# A minibinder against 2-hydroxy-3-oxopropionate reductase

The binder covers a broad surface of 2-hydroxy-3-oxopropionate reductase from Thoracicalcarea, made up of a largely hydrophobic β-strand and the helices and loops around it. The binder's first strand pairs with that strand, its second runs along a target loop, and its two helices rest on the surrounding surface.

Target sequence: MFDTDGARMSALADRVAVADSSRQVAQKADVVITCLPKPEHVEQSYAGPDGLLAGFRPGTVWIDHSTTDYQATMRYHKELKDKQVEMVEAPITGGLSALKTGTMVTYLGGDKAVVELVSPILSASYTNLVYLGPVGSALITKVVSNMLCMLNAIATAEAMMIAKKSGLDLHQFWNAIRAGCGNSFTWETSAPSLLRGDYDPTFTIDLHCKDLDLGYQIAKQHKVPIPLHGLVQQISNQAMYQYGAEAACYSGQRLYEESCGELLRSPGFENWSYENRIIDGSVVPQHRDIQTDGE

Starting binder, 78 residues: SMDEGLSEFEKYRKVARHFNPDGRLNVVFTARPRPGGELSEESLSILENLADMIDRVNAELSPEEHVTSVLVPEKEPN

Backbone model:
Amino acid sequence: MFDTDGARMSALADRVAVADSSRQVAQKADVVITCLPKPEHVEQSYAGPDGLLAGFRPGTVWIDHSTTDYQATMRYHKELKDKQVEMVEAPITGGLSALKTGTMVTYLGGDKAVVELVSPILSASYTNLVYLGPVGSALITKVVSNMLCMLNAIATAEAMMIAKKSGLDLHQFWNAIRAGCGNSFTWETSAPSLLRGDYDPTFTIDLHCKDLDLGYQIAKQHKVPIPLHGLVQQISNQAMYQYGAEAACYSGQRLYEESCGELLRSPGFENWSYENRIIDGSVVPQHRDIQTDGE
Amino acid sequence: SMDEGLSEFEKYRKVARHFNPDGRLNVVFTARPRPGGELSEESLSILENLADMIDRVNAELSPEEHVTSVLVPEKEPN
């Protein structure tokens, strides 16, 4: 039996032409779409004699789904304007299941008329298109959103460990905080995973450390002091060095268990999953299959 | 229903004619394969969604008007 990814590539083979050079296809493209995991990959695709820049014609639109370097993106935008090429940033938000069903929300940055022009193409993958302003606006928003998630994941581990050492029932504690001002999306979604002992590596700590580094660079450029980010960045780097780059994105929480000599576990989350729902413009996780003690 | 009253097909036709009066639209997708030649889940899903959209649109077009998609595999970095 072939794995699912090999079968999916085979099903695409007759539907999609394959080319050898970004330059050559950019010379003929009306719209170029990129989705790359790291800033150096975006730079490699863009620059050099075989890169996109060398091939772009006036009137081409570049849509980049990558979460990439802000300063490089501002440079790309300037260079592309000199060639009458427009850039749209459209970083991926939400989970992979929403992406597969075309129900994800994406932040959009670029010239508003250009974003509106290419929005039908974007609708293949995204249900909700949120325009945030010119090039740079969507990347800043995405990177800061990821920063808040990571800050809250570490805060969750600290809060849970205080509760554990104080003799509280962690399931009841989790629900109590959900009802108050200390709640967050990350409290709602990282705590159940932690409480069942599931350090799921679907999103790696390497990629989250990359996002922390991107956030640091934006803050440095604009001279914004970020001491909380700095602490979380160090904790996350320590977890990456200790558990490896392929470890779960929230592996910094594991450092608290090891240093305190206590596991943060509670029964009832063994089959837990969640699905996002948008309520009044907010992403609200809808929890499923939690076994409760009547709470 | 759409706020403009245009169907999905009509919206894509408008995009295509903006770029080319003959109604063609050339879309290029660039992705980074893993060492074994596989795409990441994100890239594969976006490419699948794009290919599905293009097939729906092309089913209502003559061959001269077909939207084209191209994959450009990127080399492994370093």

All structures here are computed, and each change in binding reflects how a prediction rates the variant's interface, with nothing measured. Every variant is made from and compared with the parent sequence, meaning the best design up to that point.

## The paired strands and their flanking loops

What does the double swap R24->I/E74->G do to the binder?

It is predicted to diminish binding. Binder position 24 only grazes target D30 as either arginine or isoleucine. Binder E74, in the loop after the second strand, lies against target L36 and hydrogen-bonds to target S45, whereas glycine makes no lasting contact. That loss is the likelier cause, although neither swap is tested alone.

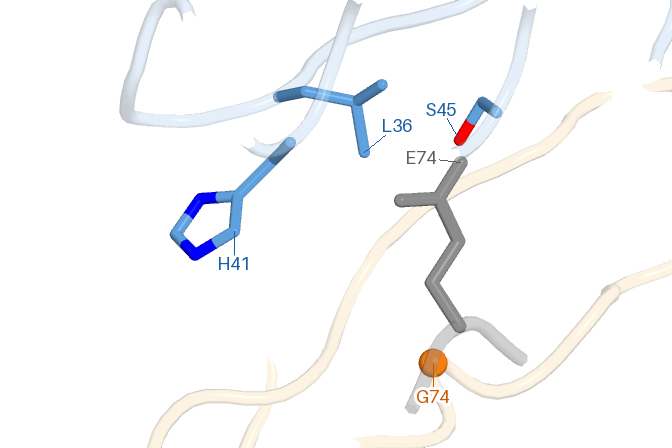
Binder swap E74->G near target L36, H41 and S45, with the old side chain gray, the new one orange and target residues blue. Each close-up shows one of several predicted models, with close polar atoms joined by dashes; some don't hold up in repeat predictions, and the text doesn't count them.

How does V72->Y fare in the binder's second strand?

Predicted binding is about the same, so the parent sequence stays. Valine touches target S21 and V25, while tyrosine only brushes target A19. Those valine contacts appear to be dispensable.

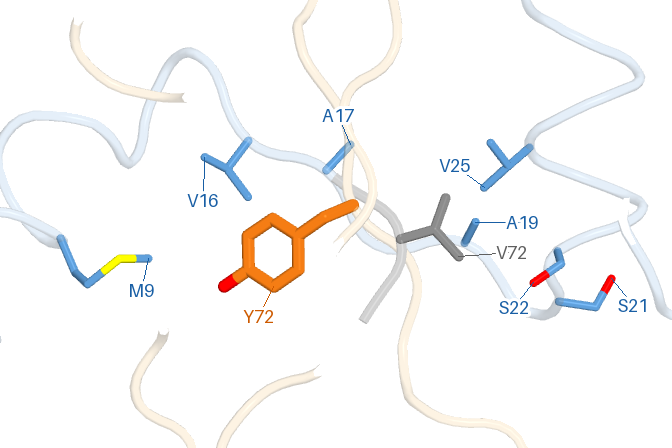
Binder swap V72->Y with target A19, S21 and V25.

What follows from N26->D in the binder's first strand?

The swap is predicted to be tolerated, with no gain, and is not kept. Aspartate loses the hydrogen bond to the backbone of target K28 and brings a negative charge near target D30. The backbone pairing with target D30 and V31 survives, however, and may matter more than the side chain.

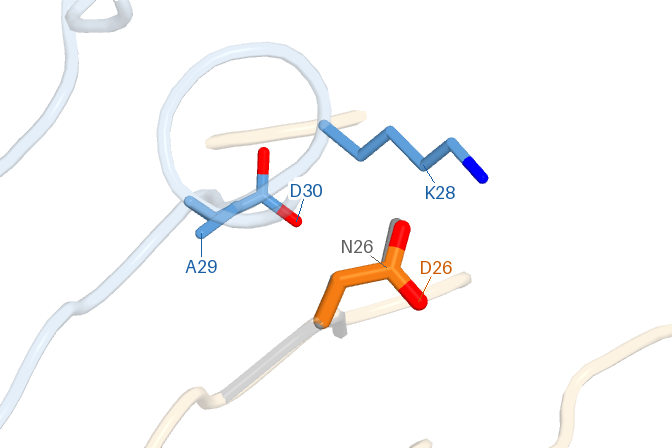
Binder swap N26->D beside target K28, A29 and D30.

How does the binder respond to L25->R/E76->D?

This variant is predicted to bind far worse. Binder L25, in the first strand, rests against target D30, but arginine finds no stable partner. Nearby, binder N20 loses its hydrogen bond to target D30, and binder V27 and V28 lose their packing against target I33 and V32. Binder position 76 hardly meets the target in either form. Disruption around the first strand is thus a plausible cause, though the two swaps are not separated.

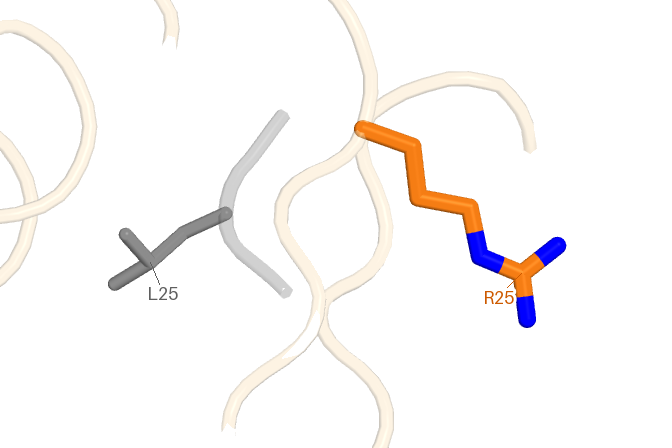
Binder swap L25->R, with the old binder laid onto the new pose.

What happens with V70->R in the binder's second strand?

The calculation finds little difference, and valine stays. Both residues contact target A17, so the hydrocarbon stem of arginine may stand in for valine.

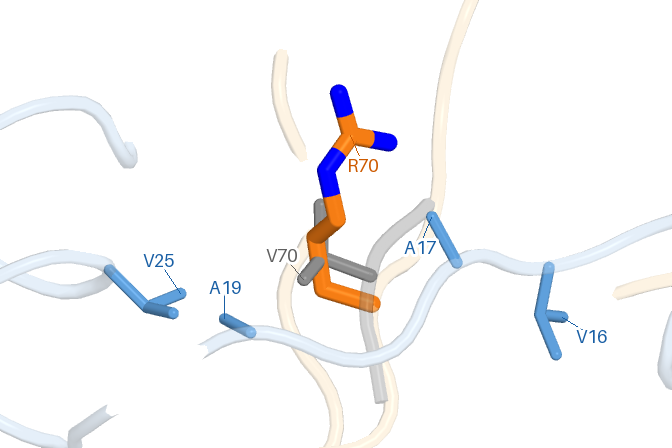
Binder swap V70->R with target V16, A17, A19 and V25.

And what of L71->G, next along the same binder strand?

Predicted binding is essentially unchanged, and the swap is not adopted. With leucine, the backbone hydrogen-bonds to target A17 and A19, while glycine merely skims target V16 and A17. New contacts from binder V27 to target I121 and binder L50 to target I33 might compensate, but others are lost, so the contacts do not fully explain the result.

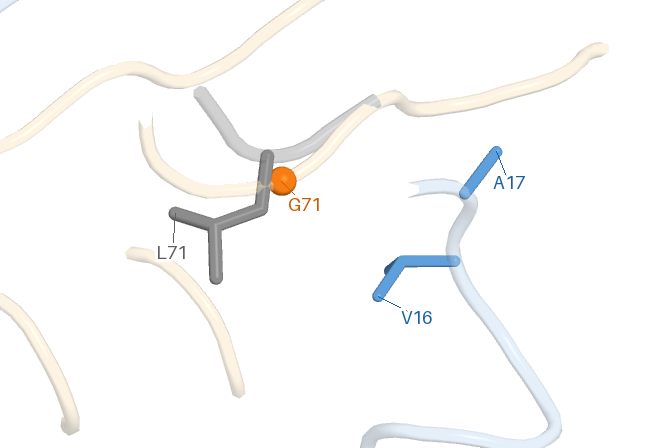
Binder swap L71->G next to target V16 and A17.

What is the effect of N20->Y, in the loop before the binder's first strand?

It is disfavored by the calculation. Tyrosine hydrogen-bonds to target D30, as asparagine does, and also leans against it, so the local contacts offer no explanation. The larger ring may shift the binder's seating, since several contacts change elsewhere and binder R32 loses its hydrogen bond to target H41.

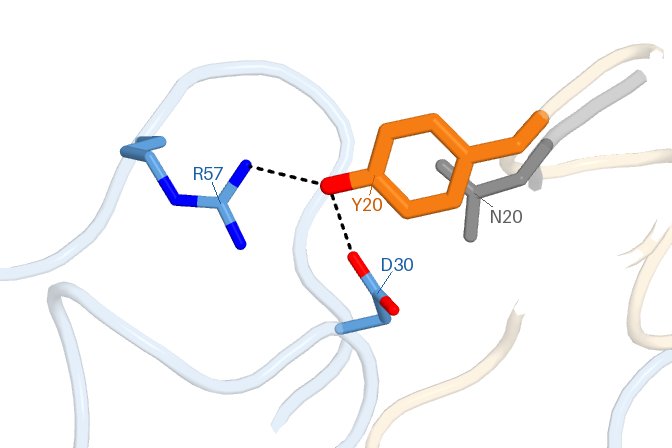
Binder swap N20->Y with target D30 and R57.

What is the effect of R32->L, in the loop after that binder strand?

The swap is predicted to boost binding, and it enters the parent sequence. Arginine lies against target P37 and H41 and hydrogen-bonds to the histidine. Leucine gives up the bond but still covers both rings, which suggests that a compact nonpolar side chain suits this patch. Contacts also appear elsewhere, including a hydrogen bond from binder N49 to target S125.

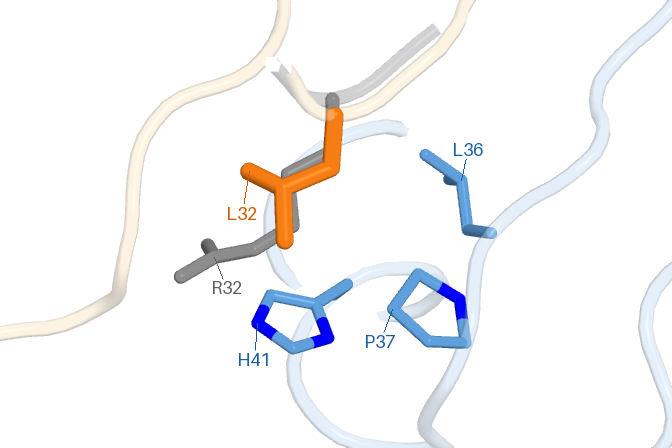
Binder swap R32->L near target L36, P37 and H41.

How does L32->Q compare at the same binder position?

It is predicted to be severely damaging, so leucine remains. Glutamine still reaches target H41 but leaves target P37, which both leucine and arginine touch. Binder E74 also parts from target L36. Together, the three residues tried here suggest that nonpolar cover over the proline matters more than the ability to hydrogen-bond.

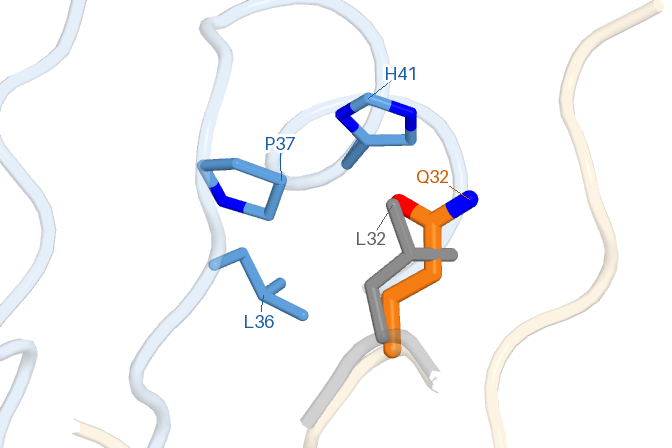
Binder swap L32->Q near target L36, P37 and H41.

## The second helix and the loop leading into it

What comes of S45->W/I46->L in the binder's second helix?

The pair is predicted to be neutral and is not carried forward. Tryptophan trades serine's hydrogen bond with target R8 for one with the backbone of target L99, and extends to target M104 and S125. Leucine keeps isoleucine's contacts with target C35 and H65 but exchanges target L99 for Y126. Meanwhile, binder F29 and E42 lose touch with target C35, so gains and losses may cancel.

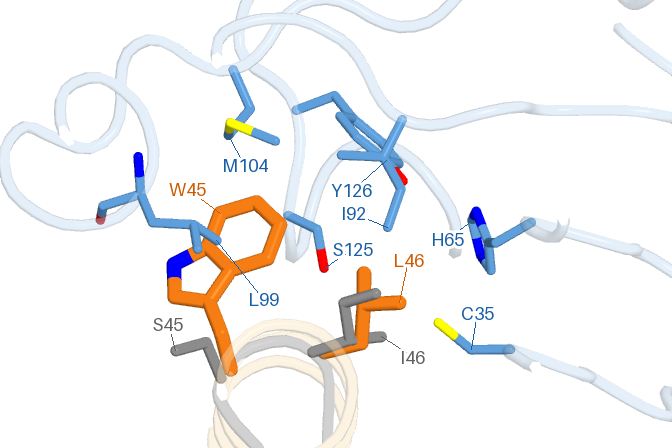
Binder swaps S45->W/I46->L among target C35, H65, L99, M104, S125 and Y126.

Does L39->M, in the preceding binder loop, change anything?

The variant is predicted to bind worse. Both side chains meet target M9, and contacts elsewhere are both gained and lost, leaving no clear cause. Branched leucine may hold the loop more firmly than flexible methionine.

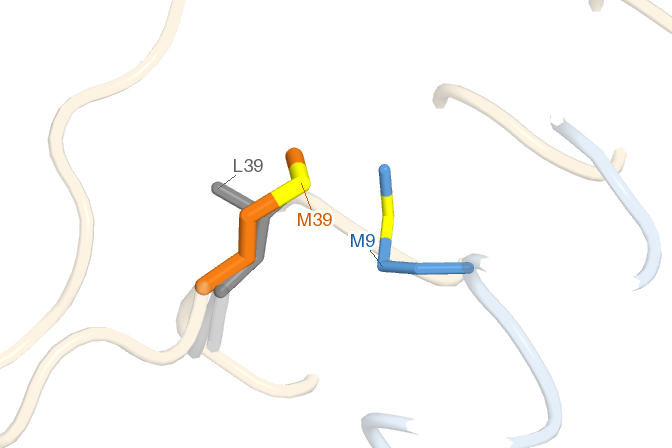
Binder swap L39->M beside target M9.

Where does L50->V, in the second helix, leave the binder?

The calculation disfavors it. Leucine sits at the edge of contact with target I33, I121 and A124, and valine no longer reaches I121. Valine is shorter and less suited to a helix, so it may fill this hydrophobic space less well or weaken the binder's own fold.

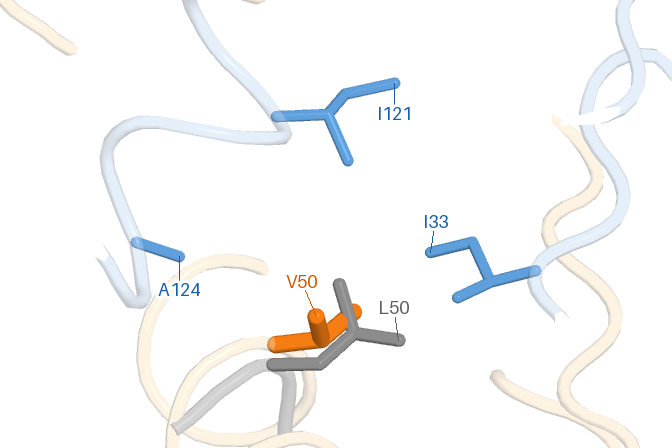
Binder swap L50->V with target I33, I121 and A124.

What does E38->Y do in the loop before that binder helix?

It is predicted to diminish binding. Glutamate sits near the like charges of target D3 and D5. Tyrosine removes that repulsion and spreads over target F2, D5, G6 and M9, so the local changes do not account for the outcome. Farther away, binder M53 separates from target I121 and binder E74 loses a hydrogen bond to target Q44, which may outweigh the new packing.

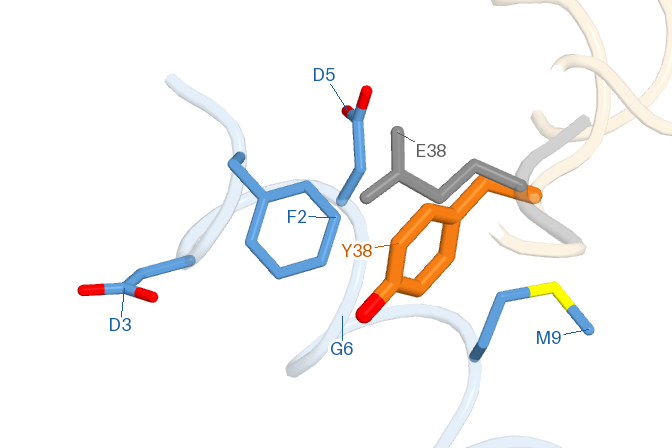
Binder swap E38->Y among target F2, D3, D5, G6 and M9.

## The chain ends and the strand side chains

How does D3->F fare near the binder's N-terminus?

It is predicted to be advantageous and joins L32 in the parent sequence. Aspartate has no consistent target contact, whereas phenylalanine settles against target E116, L117 and P120. Binder S1 and the backbone of binder M2 also form hydrogen bonds to target E116. The ring probably anchors the chain end on this helix, and removing a negative charge may ease the approach to the glutamate.

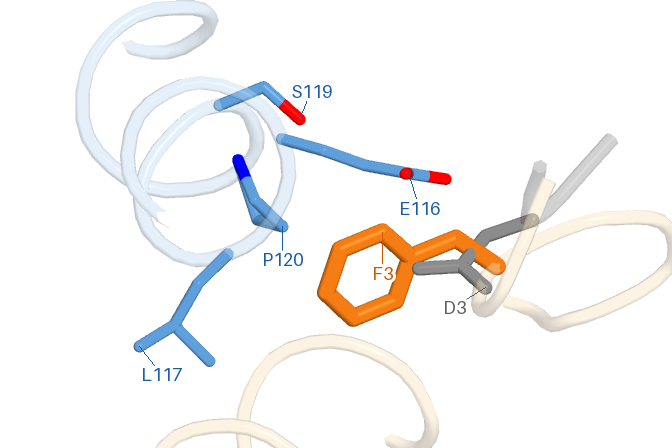
Binder swap D3->F with target E116, L117, S119 and P120.

How does P77->H fare near the binder's C-terminus?

This swap is predicted to be damaging. Proline nestles against target E40, H41 and Q44, but histidine retains only Q44. Binder E74 and the backbone of binder K75 also lose their hydrogen bonds to target Q44. Proline's rigid ring may hold the tail in the shape those bonds require.

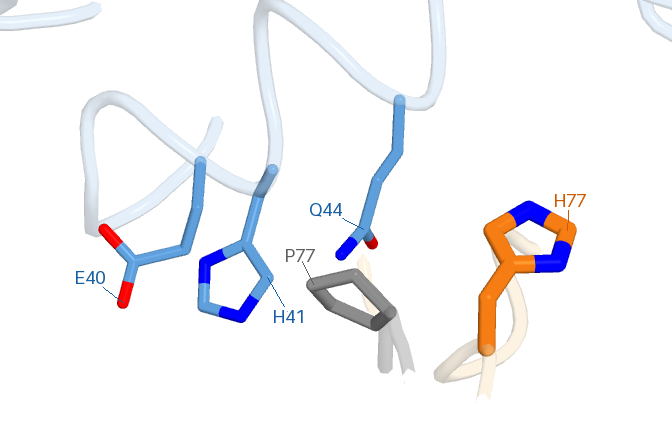
Binder swap P77->H with target E40, H41 and Q44.

What results from V27->I/S69->L, one swap in each binder strand?

The variant is favored by the calculation and becomes the parent sequence. Binder V27 makes only glancing contact with target V31 and I33, while the larger isoleucine reaches target I121. Binder L69 preserves serine's backbone pairing with target A17 and adds contact with target V16. Binder L50 also closes onto target I33. Fuller hydrophobic packing is a reasonable explanation, but neither swap can be credited alone.

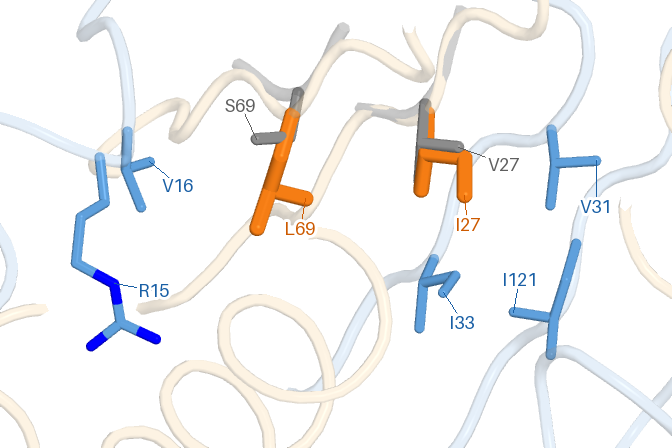
Binder swaps V27->I/S69->L near target R15, V16, V31, I33 and I121.

## The whole interface

The best design overall carries D3->F/V27->I/R32->L/S69->L. It is predicted to bind far better than the starting binder, and its interface is modelled with confidence.

Final sequence: SMFEGLSEFEKYRKVARHFNPDGRLNIVFTALPRPGGELSEESLSILENLADMIDRVNAELSPEEHVTLVLVPEKEPN

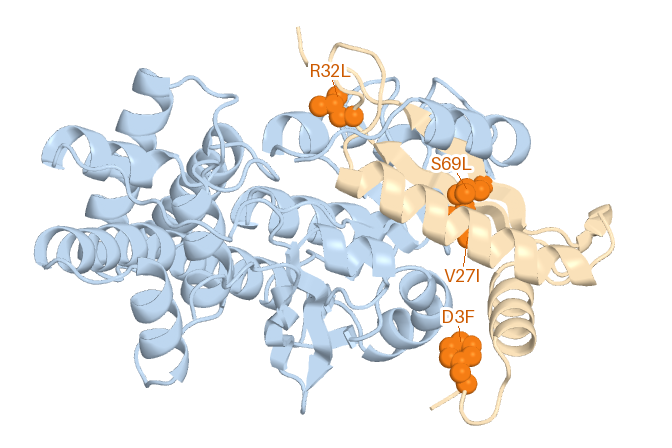
The whole final complex, with the target pale blue, the binder pale orange and the side chains that differ from the start as orange spheres.

## What this target wants from a binder

The predictions favor an interface built around strand pairing, with binder N26, V28 and T30 bonding through their backbones along target D30 to C35. The second strand pairs with target A17 and A19 and is more forgiving, tolerating the single swaps tried at binder positions 70 to 72. The model also has binder E41 and E48 forming salt bridges with target R8, and binder D52 and D55 with target R15, though no variant tests them.

Around this framework, the calculation prefers nonpolar side chains at particular sites: leucine at binder position 32 over target P37 and H41, and phenylalanine at binder position 3 against target E116, L117 and P120. Binder I27 and L69, facing target I121 and V16, are favored as a pair. The predictions also support keeping the binder's small polar N20, its leucines at 39 and 50, and its rigid P77.

The clearest things to avoid, by predicted binding, are glutamine at binder position 32 and the combination L25->R/E76->D. Tyrosine at binder position 20 or 38 is also disfavored, as are the variants that loosen the binder's tail from the target helix bearing Q44 and S45. Added local contact can coincide with losses elsewhere, so each swap is best judged across the whole interface.